The target is a DinB-like domain-containing protein from Bacteroidota, and the sequence used here may be a single domain of it. The binding site spans several helices and their neighbouring loops, with a surface that mixes histidines, aromatic residues and charged side chains. The binder is a nanobody.

Target sequence: MTTTTAPELFVKMILDRWYASIANCDTLLNSLTDETLQKEIAPGKNRGIYLLGHLIAVHDDLLILLDMGGKLYPELNEPFIKFPDKAVQQLPTVSELRTFWVKQSEVIKQKFDKLKPEEWFEKHTAVNAEDFEKEPHRNKLNIVVTRTSHLQYHLGQLQLLK

Starting nanobody: EVQLLESGGGLVQAGDSLRLSCAASGRTSSIKTVGWFRQAPGKEREFVAAIRLKSGETYYADSVKGRFTISRDNAKNTVYLQMNSLKPEDTAIYYCAAQEGIFDFYFYYVGDFDYWGQGTQVTVSS

Predicted structure:
Amino acid sequence: MTTTTAPELFVKMILDRWYASIANCDTLLNSLTDETLQKEIAPGKNRGIYLLGHLIAVHDDLLILLDMGGKLYPELNEPFIKFPDKAVQQLPTVSELRTFWVKQSEVIKQKFDKLKPEEWFEKHTAVNAEDFEKEPHRNKLNIVVTRTSHLQYHLGQLQLLK
Amino acid sequence: EVQLLESGGGLVQAGDSLRLSCAASGRTSSIKTVGWFRQAPGKEREFVAAIRLKSGETYYADSVKGRFTISRDNAKNTVYLQMNSLKPEDTAIYYCAAQEGIFDFYFYYVGDFDYWGQGTQVTVSS
């Protein structure tokens, strides 16, 4: 069997970028101390701990958008989605967030492995059928495209802590 | 850096209209998206509307669609939120926020906005 369908090819291209971005983030986080992650990436900007928690909370929404189960860490919504950095006093520790990141990354991979290539082109949960008919690019694969871009944006910010 | 200054808040009656302004100053060429968030007493800060400055593309929370309109005047570095048919439920502090990155999300997250104004109070009495 040598034939790769277009859906299979596009899914591989996009998921490869997601997994590479996760691996790059893993490498950076492993190179930073917990103490360093408590620092602002630049004067007046978000702290590393906020960006890490934010990435985890945003990636939990990915599970919702792809209809892959419920959030793993709904408690992160308030400090990392709904409020800016430093507005919520009590945060999980950096060590706890590292654990959440690793577990969530693995759960997402397992969920991604279960979707067939054609299923990635179905609508995501935040678009209705009428809008999807007009805008078929609002599919599950595109959710991964946008979240990969988002991850790389914050990964670039986190690099400033090195 | 970028500084954002909201204006136009106040006390109005249900059914009235109000227009908020967000004036940006400083290194404004780096800003890609401007949005409005609001926070009612005892509630979390929530997305209201956003506009991409270059394309003019707009996004709205479901709760305000058809009643609120976001617009821009790039020459003045100002974004407006026209709020029509105001309801008591619209009572909140309204915050202007700016984003240097472009994210094609249907849900705008507070943590993705790099700059914030101090907020302006909108109170809608019944």

Residues are numbered sequentially along each chain, not by an antibody scheme. The nanobody meets the site mainly through CDR3, where all swaps lie unless noted. Swapped residues are always the binder's, and the partners they touch are the target's. All structures here are computed predictions, and every outcome is an assessment of the modelled interface, not a measurement. Each trial is compared with the baseline, the best design up to that point.

## Trial 1

The starting design receives F105W, V110Q and D112N. F105 rests on H150, while V110 lies against K82, F83 and P84 and makes a backbone hydrogen bond with I81. D112 hydrogen-bonds to H54, H150 and H154.

The modelled interaction gets far weaker, and the nanobody can no longer be placed reliably. Removing a negative charge from among the histidines is a plausible cause, but either other swap could contribute.

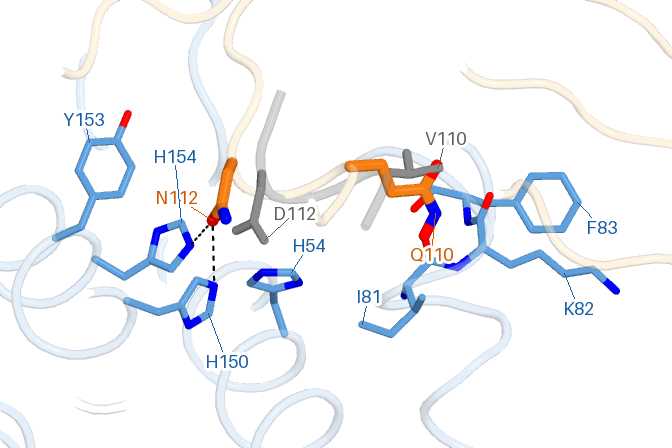
V110Q and D112N near target H54, I81, F83, H150 and H154, with old side chains gray, new ones orange and target residues blue. Throughout, dashed lines are the polar contacts of just the one model drawn; only those that persist from model to model count as bonds in the text.

## Trial 2

F103H and Y109S replace two aromatic residues. F103 sits against H150 and Y153, and Y109 against H54, V58 and I81, with a hydrogen bond to D61.

Computed binding goes down, with no dependable pose to inspect. Serine keeps a hydroxyl but probably cannot reach D61 or fill the ring's space, and histidine makes position 103 more polar.

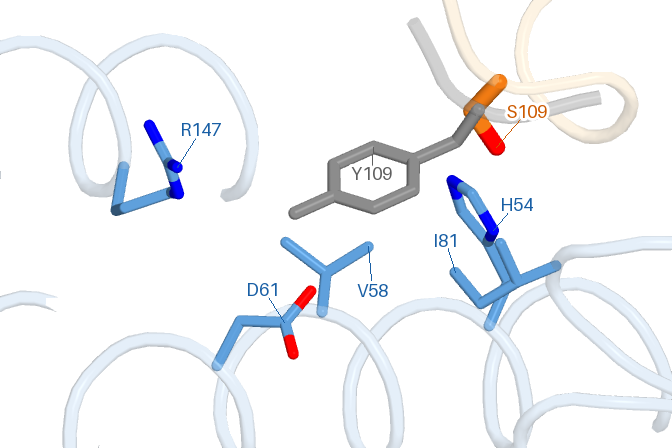
Y109S with target H54, V58, D61, I81 and R147.

## Trial 3

F105Y adds a hydroxyl to the ring touching H150, and D112S shortens the residue bonded to the histidine cluster.

The pair comes out far behind in the prediction, and its placement is uncertain. Serine can form hydrogen bonds, but it lacks the charge and forked shape that may let aspartate engage several histidines at once.

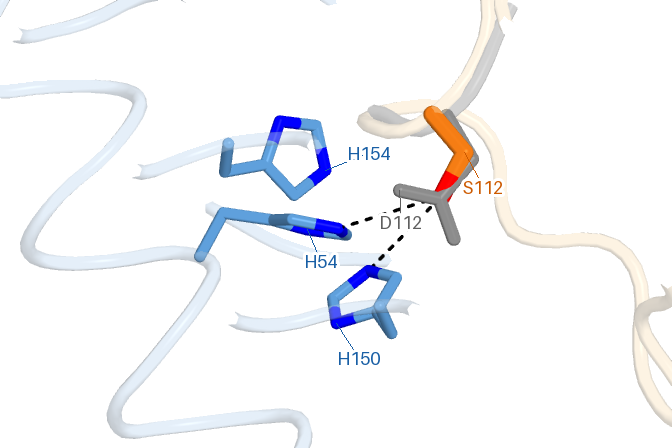
D112S beside target H54, H150 and H154.

## Trial 4

F105T puts a small, branched residue beside H150, while D112Y puts a large ring where aspartate meets the histidines.

The modelled interface deteriorates sharply and yields no trustworthy pose. Tyrosine may crowd the cluster. Loss of D112 is common to trials 1, 3 and 4, but so is a change at 105, so the two remain entangled.

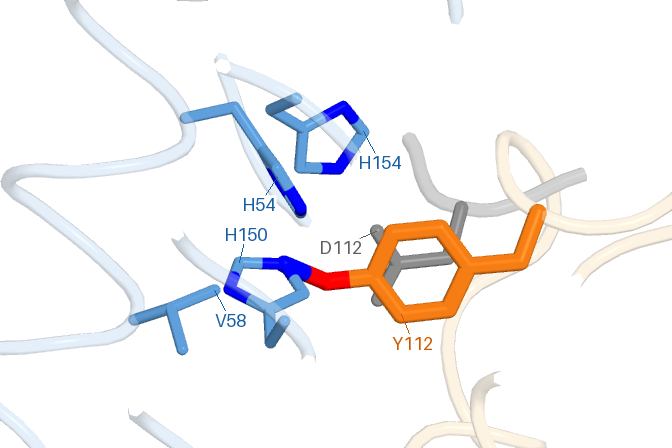
D112Y among target H54, V58, H150 and H154.

## Trial 5

E100L removes an acid that only grazes Y153, and Y106A removes a ring lying against R138.

Computed binding is essentially unchanged, so the baseline stays. L100 still only grazes Y153, and A106 has no consistent partner. Elsewhere in the binder, Y115 settles against K45 and F107 leaves A126. The ring at 106 appears dispensable in this design.

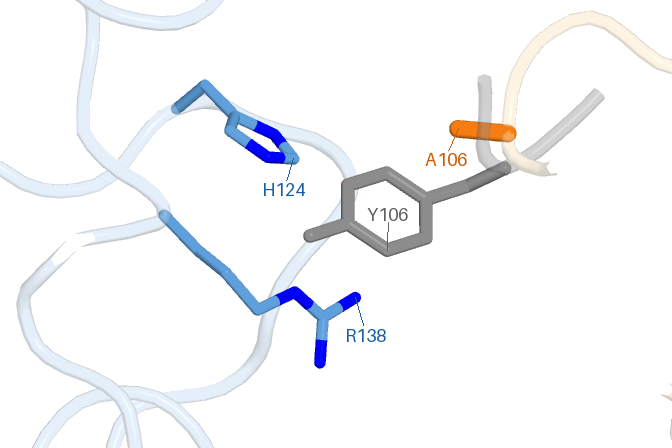
Y106A with target H124 and R138.

## Trial 6

This trial combines Y106F, G111D and D114V. Y106 touches R138, G111 passes lightly by N46, Y50, H54, I81 and H154, and D114 hydrogen-bonds to Y153.

These swaps are expected to hurt badly, and no reliable pose emerges. With so many neighbours, position 111 may have no room for a side chain. Valine also cannot make the side-chain bond to Y153.

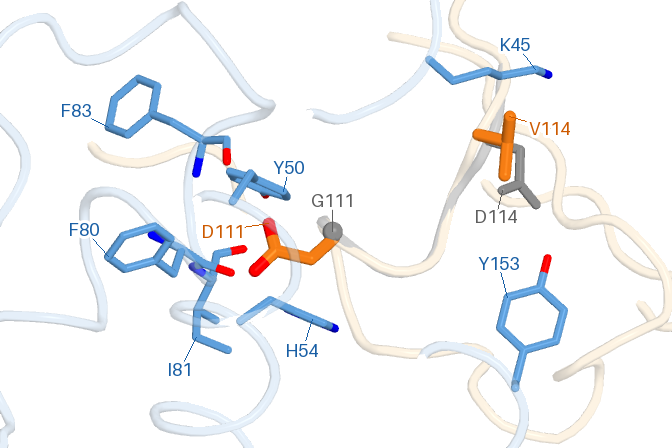
G111D and D114V laid onto the earlier design's pose, near target K45, Y50, H54, I81 and Y153.

## Trial 7

F105L and F107E replace two phenylalanines, the first touching H150 and the second L65 and A126.

The modelled interaction gets stronger, and this design becomes the baseline. L105 lies against T146, R147 and H150, and its backbone hydrogen-bonds to R147. E107 only brushes L65, A126 and R147. Leucine may fit this helix more closely than a flat ring, and glutamate may suit the nearby arginine, but neither is tested alone.

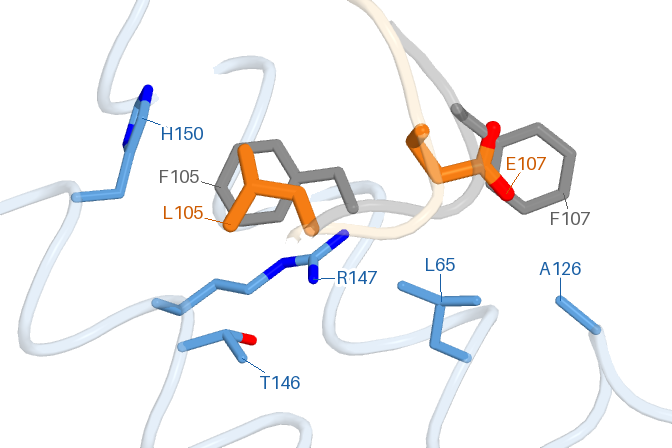
F105L and F107E with target L65, A126, T146, R147 and H150.

## Trial 8

Y109H and D114Q are made on the new baseline. Here Y109 lies against H54, V58 and I81 and hydrogen-bonds to both D61 and R147, whereas D114 only skims K45, Y153 and Q157.

Computed binding drops steeply, leaving the pose unresolved. The more heavily engaged position is the likelier cause, since histidine is aromatic but probably too short to reproduce tyrosine's bonds.

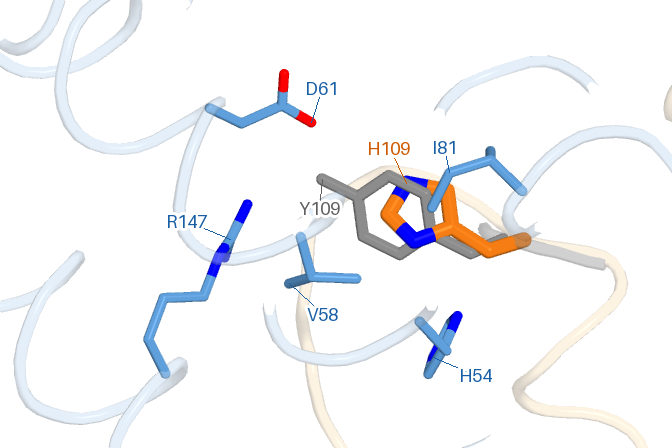
Y109H with target H54, V58, D61, I81 and R147.

## Trial 9

F103L and Y109I exchange rings for aliphatic chains, at the contact with H150 and Y153 and in the pocket beside V58 and D61, respectively.

The variant falls far behind in the prediction and has no credible placement. Both new residues are hydrophobic, so that property alone seems insufficient at one or both positions. Isoleucine also offers nothing polar to D61 or R147.

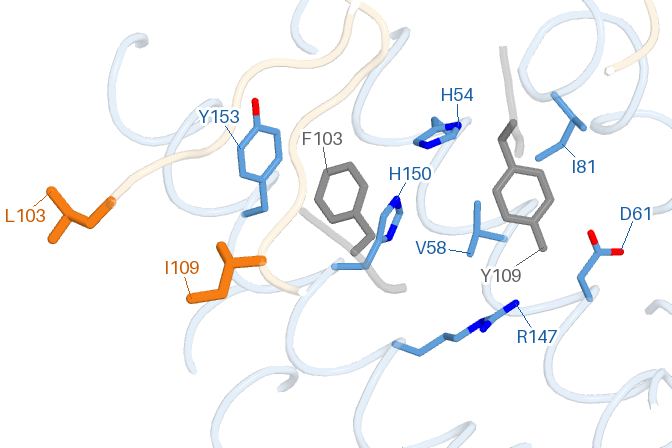
Y109I and F103L laid onto the earlier design's pose, near target H54, V58, D61, R147, H150 and Y153.

## Trial 10

F103V shrinks the side chain against H150 and Y153. With it, Y109F removes the hydroxyl directed at D61 and R147, and D114N neutralises a lightly engaged acid.

The modelled interface deteriorates greatly, again without a settled pose. Keeping a ring at 109 does not preserve this design. That suggests a role for the hydroxyl, although the smaller residue at 103 could also explain the loss.

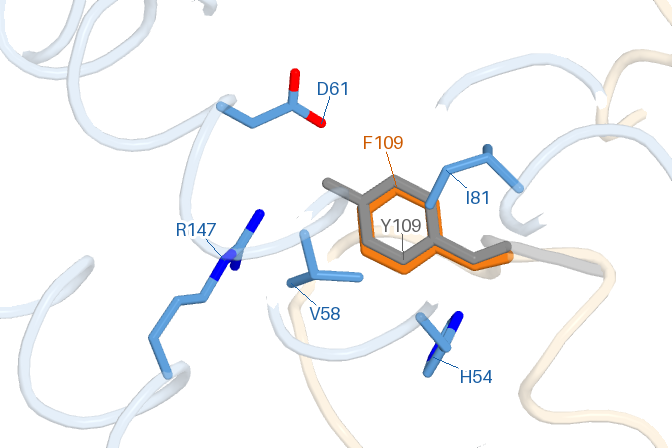
Y109F with target H54, V58, D61, I81 and R147.

## Trial 11

Y106F and D112N are both chemically modest swaps. Y106 now makes only glancing contact with H137, R138 and N142, while D112 remains bonded to the histidines.

The modelled interaction gets much weaker, and the pose becomes unreliable. Position 105 is untouched this time, and position 106 tolerated alanine earlier, which points toward D112N. Asparagine has nearly aspartate's shape, so the charge or the pattern of hydrogen-bond acceptors probably matters.

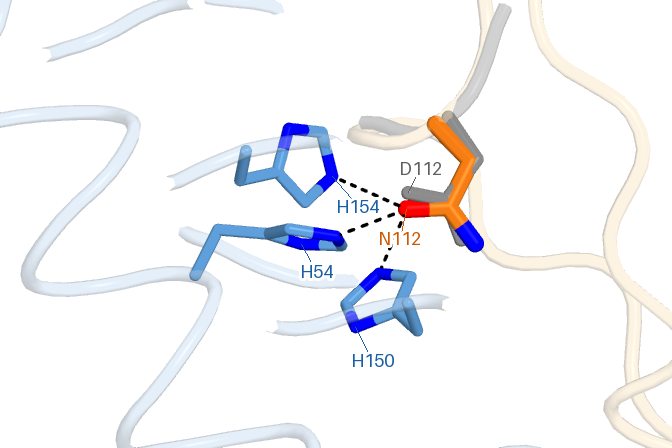
D112N beside target H54, H150 and H154.

## Trial 12

The swaps are D104E, Y109N and D114V. D104 just reaches T146 and D114 is similarly peripheral, while Y109 links D61 and R147.

Computed binding goes down a long way, with no convincing pose. Asparagine is polar but lacks tyrosine's length and broad face. Every replacement tried at 109 accompanies a loss, though always alongside other swaps.

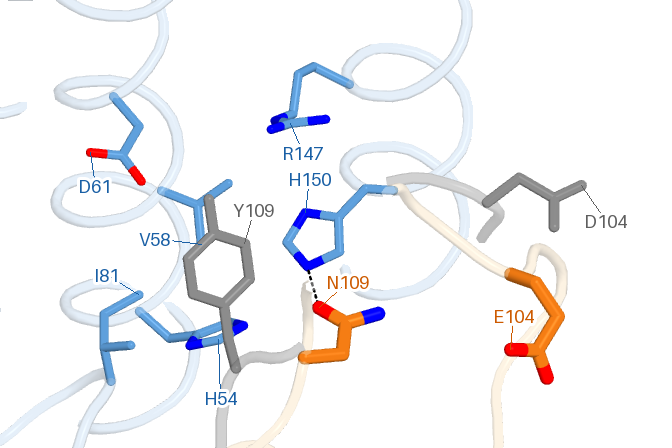
Y109N and D104E with target H54, V58, D61, I81, R147 and H150.

## Trial 13

Y108F, V110A and Y115R are introduced together. Y108 has no lasting partner, V110 lies along K82, F83 and P84 with its backbone bonded to I81, and Y115 hydrogen-bonds to K45.

The modelled interface improves, and all three swaps enter the baseline. F108 remains unengaged, while A110 keeps the I81 bond and touches F83. R115 bonds to the backbone of target G44 and lies against K45 despite their like charges.

Elsewhere in the binder, E100 forms a salt bridge with K45, Y106 reaches I143 and framework W116 meets P84, although D112 sits less closely on H150. These scattered changes suggest a reseated loop, which cannot be credited to one swap.

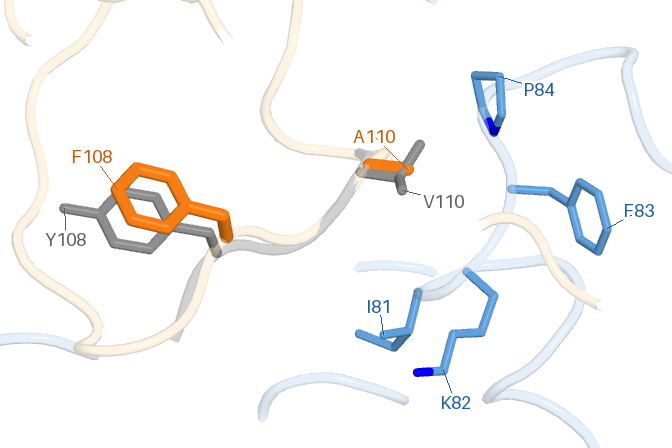
V110A and Y108F with target I81, K82, F83 and P84.

## Trial 14

L105Y is combined with two reversions, A110V and R115Y. L105 contacts T146, R147 and H150, A110 contacts I81 and F83, and R115 contacts G44 and K45.

This design comes out behind in the prediction. Y105 has no stable partner. V110 regains K82 and P84 but lacks the I81 bond, and Y115 bonds to K45. Binder E107 gains a salt bridge with R147, while E100 loses its bridge to K45 and Y106 leaves N142 and I143. Losing leucine's fit against the helix is a likely contributor.

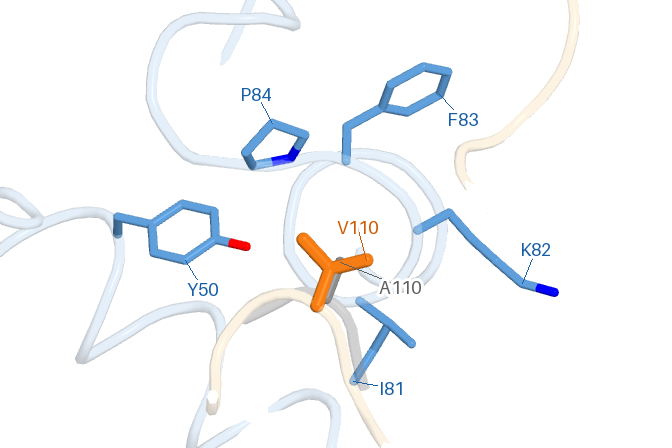
A110V with target Y50, I81, K82, F83 and P84.

## Trial 15

D104N neutralises an acid that grazes T146, and A110G removes the methyl group touching F83.

The swaps are expected to hurt considerably. N104 still grazes T146 and G110 keeps the I81 backbone bond, but the F83 contact disappears, as does that of binder Y106 with I143. Such small changes do not fully explain the loss. Glycine may loosen the loop, or the charge at 104 may matter.

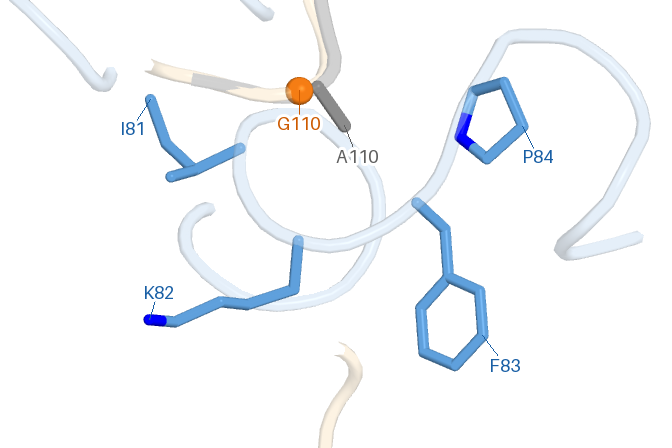
A110G with target I81, K82, F83 and P84.

## Trial 16

G101A adds a methyl group at a position that skims Y153. R115Y replaces the arginine that bonds to target G44 and lies beside K45.

Computed binding goes up, and both swaps are carried forward. A101 rests on Y153, while Y115 only brushes K45. Binder Y106 gains contact with H124 and framework E44 with E78, though the E100 salt bridge is lost. Alanine may fill a small gap and steady the loop, and tyrosine may relieve repulsion from K45. Their shares cannot be separated.

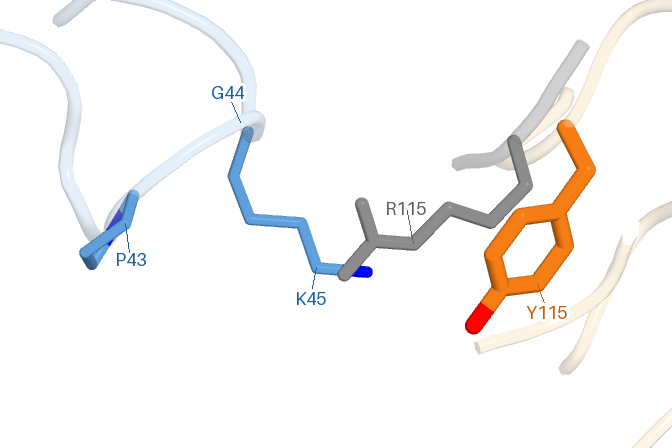
R115Y with target P43, G44 and K45.

## Trial 17

E57S, in CDR2, is paired with Q99A. Neither original residue has a persistent partner on the target.

The modelled interaction stays about level, and the baseline is kept. The new residues also stay clear of the target, which probably explains the lack of effect.

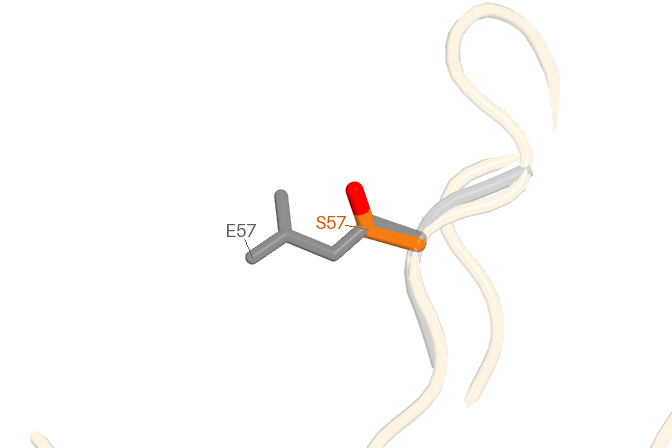
E57S, with no target residue close enough to be drawn.

## The resulting design

The best design overall comes from trial 16. It differs from the start by G101A, F105L, F107E, Y108F and V110A, with position 115 restored to tyrosine. It comes out far ahead of the start in the prediction, although its modelled interface carries only moderate confidence.

Final nanobody: EVQLLESGGGLVQAGDSLRLSCAASGRTSSIKTVGWFRQAPGKEREFVAAIRLKSGETYYADSVKGRFTISRDNAKNTVYLQMNSLKPEDTAIYYCAAQEAIFDLYEFYAGDFDYWGQGTQVTVSS

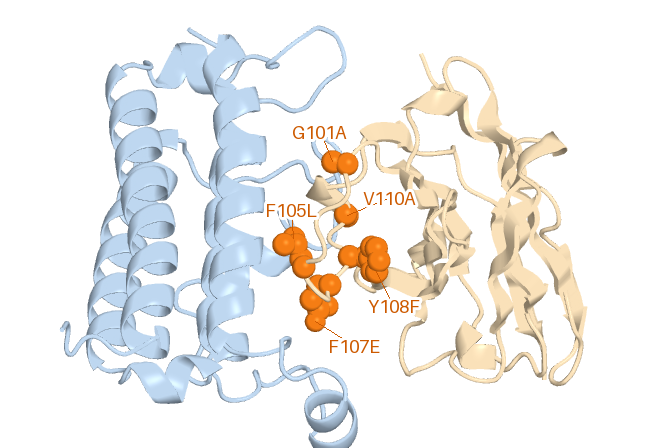
The whole final complex, with the target pale blue, the binder pale orange and side chains that differ from the start as orange spheres.

The predictions favor a CDR3 built around two polar anchors: an aspartate at 112 facing target H54, H150 and H154, and a tyrosine at 109 that covers V58 and I81 while bonding to D61 and R147. Around these, they favor phenylalanine at 103 and alanine at 101 against Y153, leucine at 105 against T146, R147 and H150, and glycine at 111, whose backbone bonds to Y50. Alanine at 110 suits the target loop, touching K82 and F83 while bonding to the backbone of I81.

The predictions argue against replacing either anchor, even with a close relative, and more tentatively against a bulky ring at 105, an acid at 111 or glycine at 110. Binder positions 57 and 99 appear permissive. Because swaps are always tested in groups, each preference remains an inference, best supported at 109 and 112.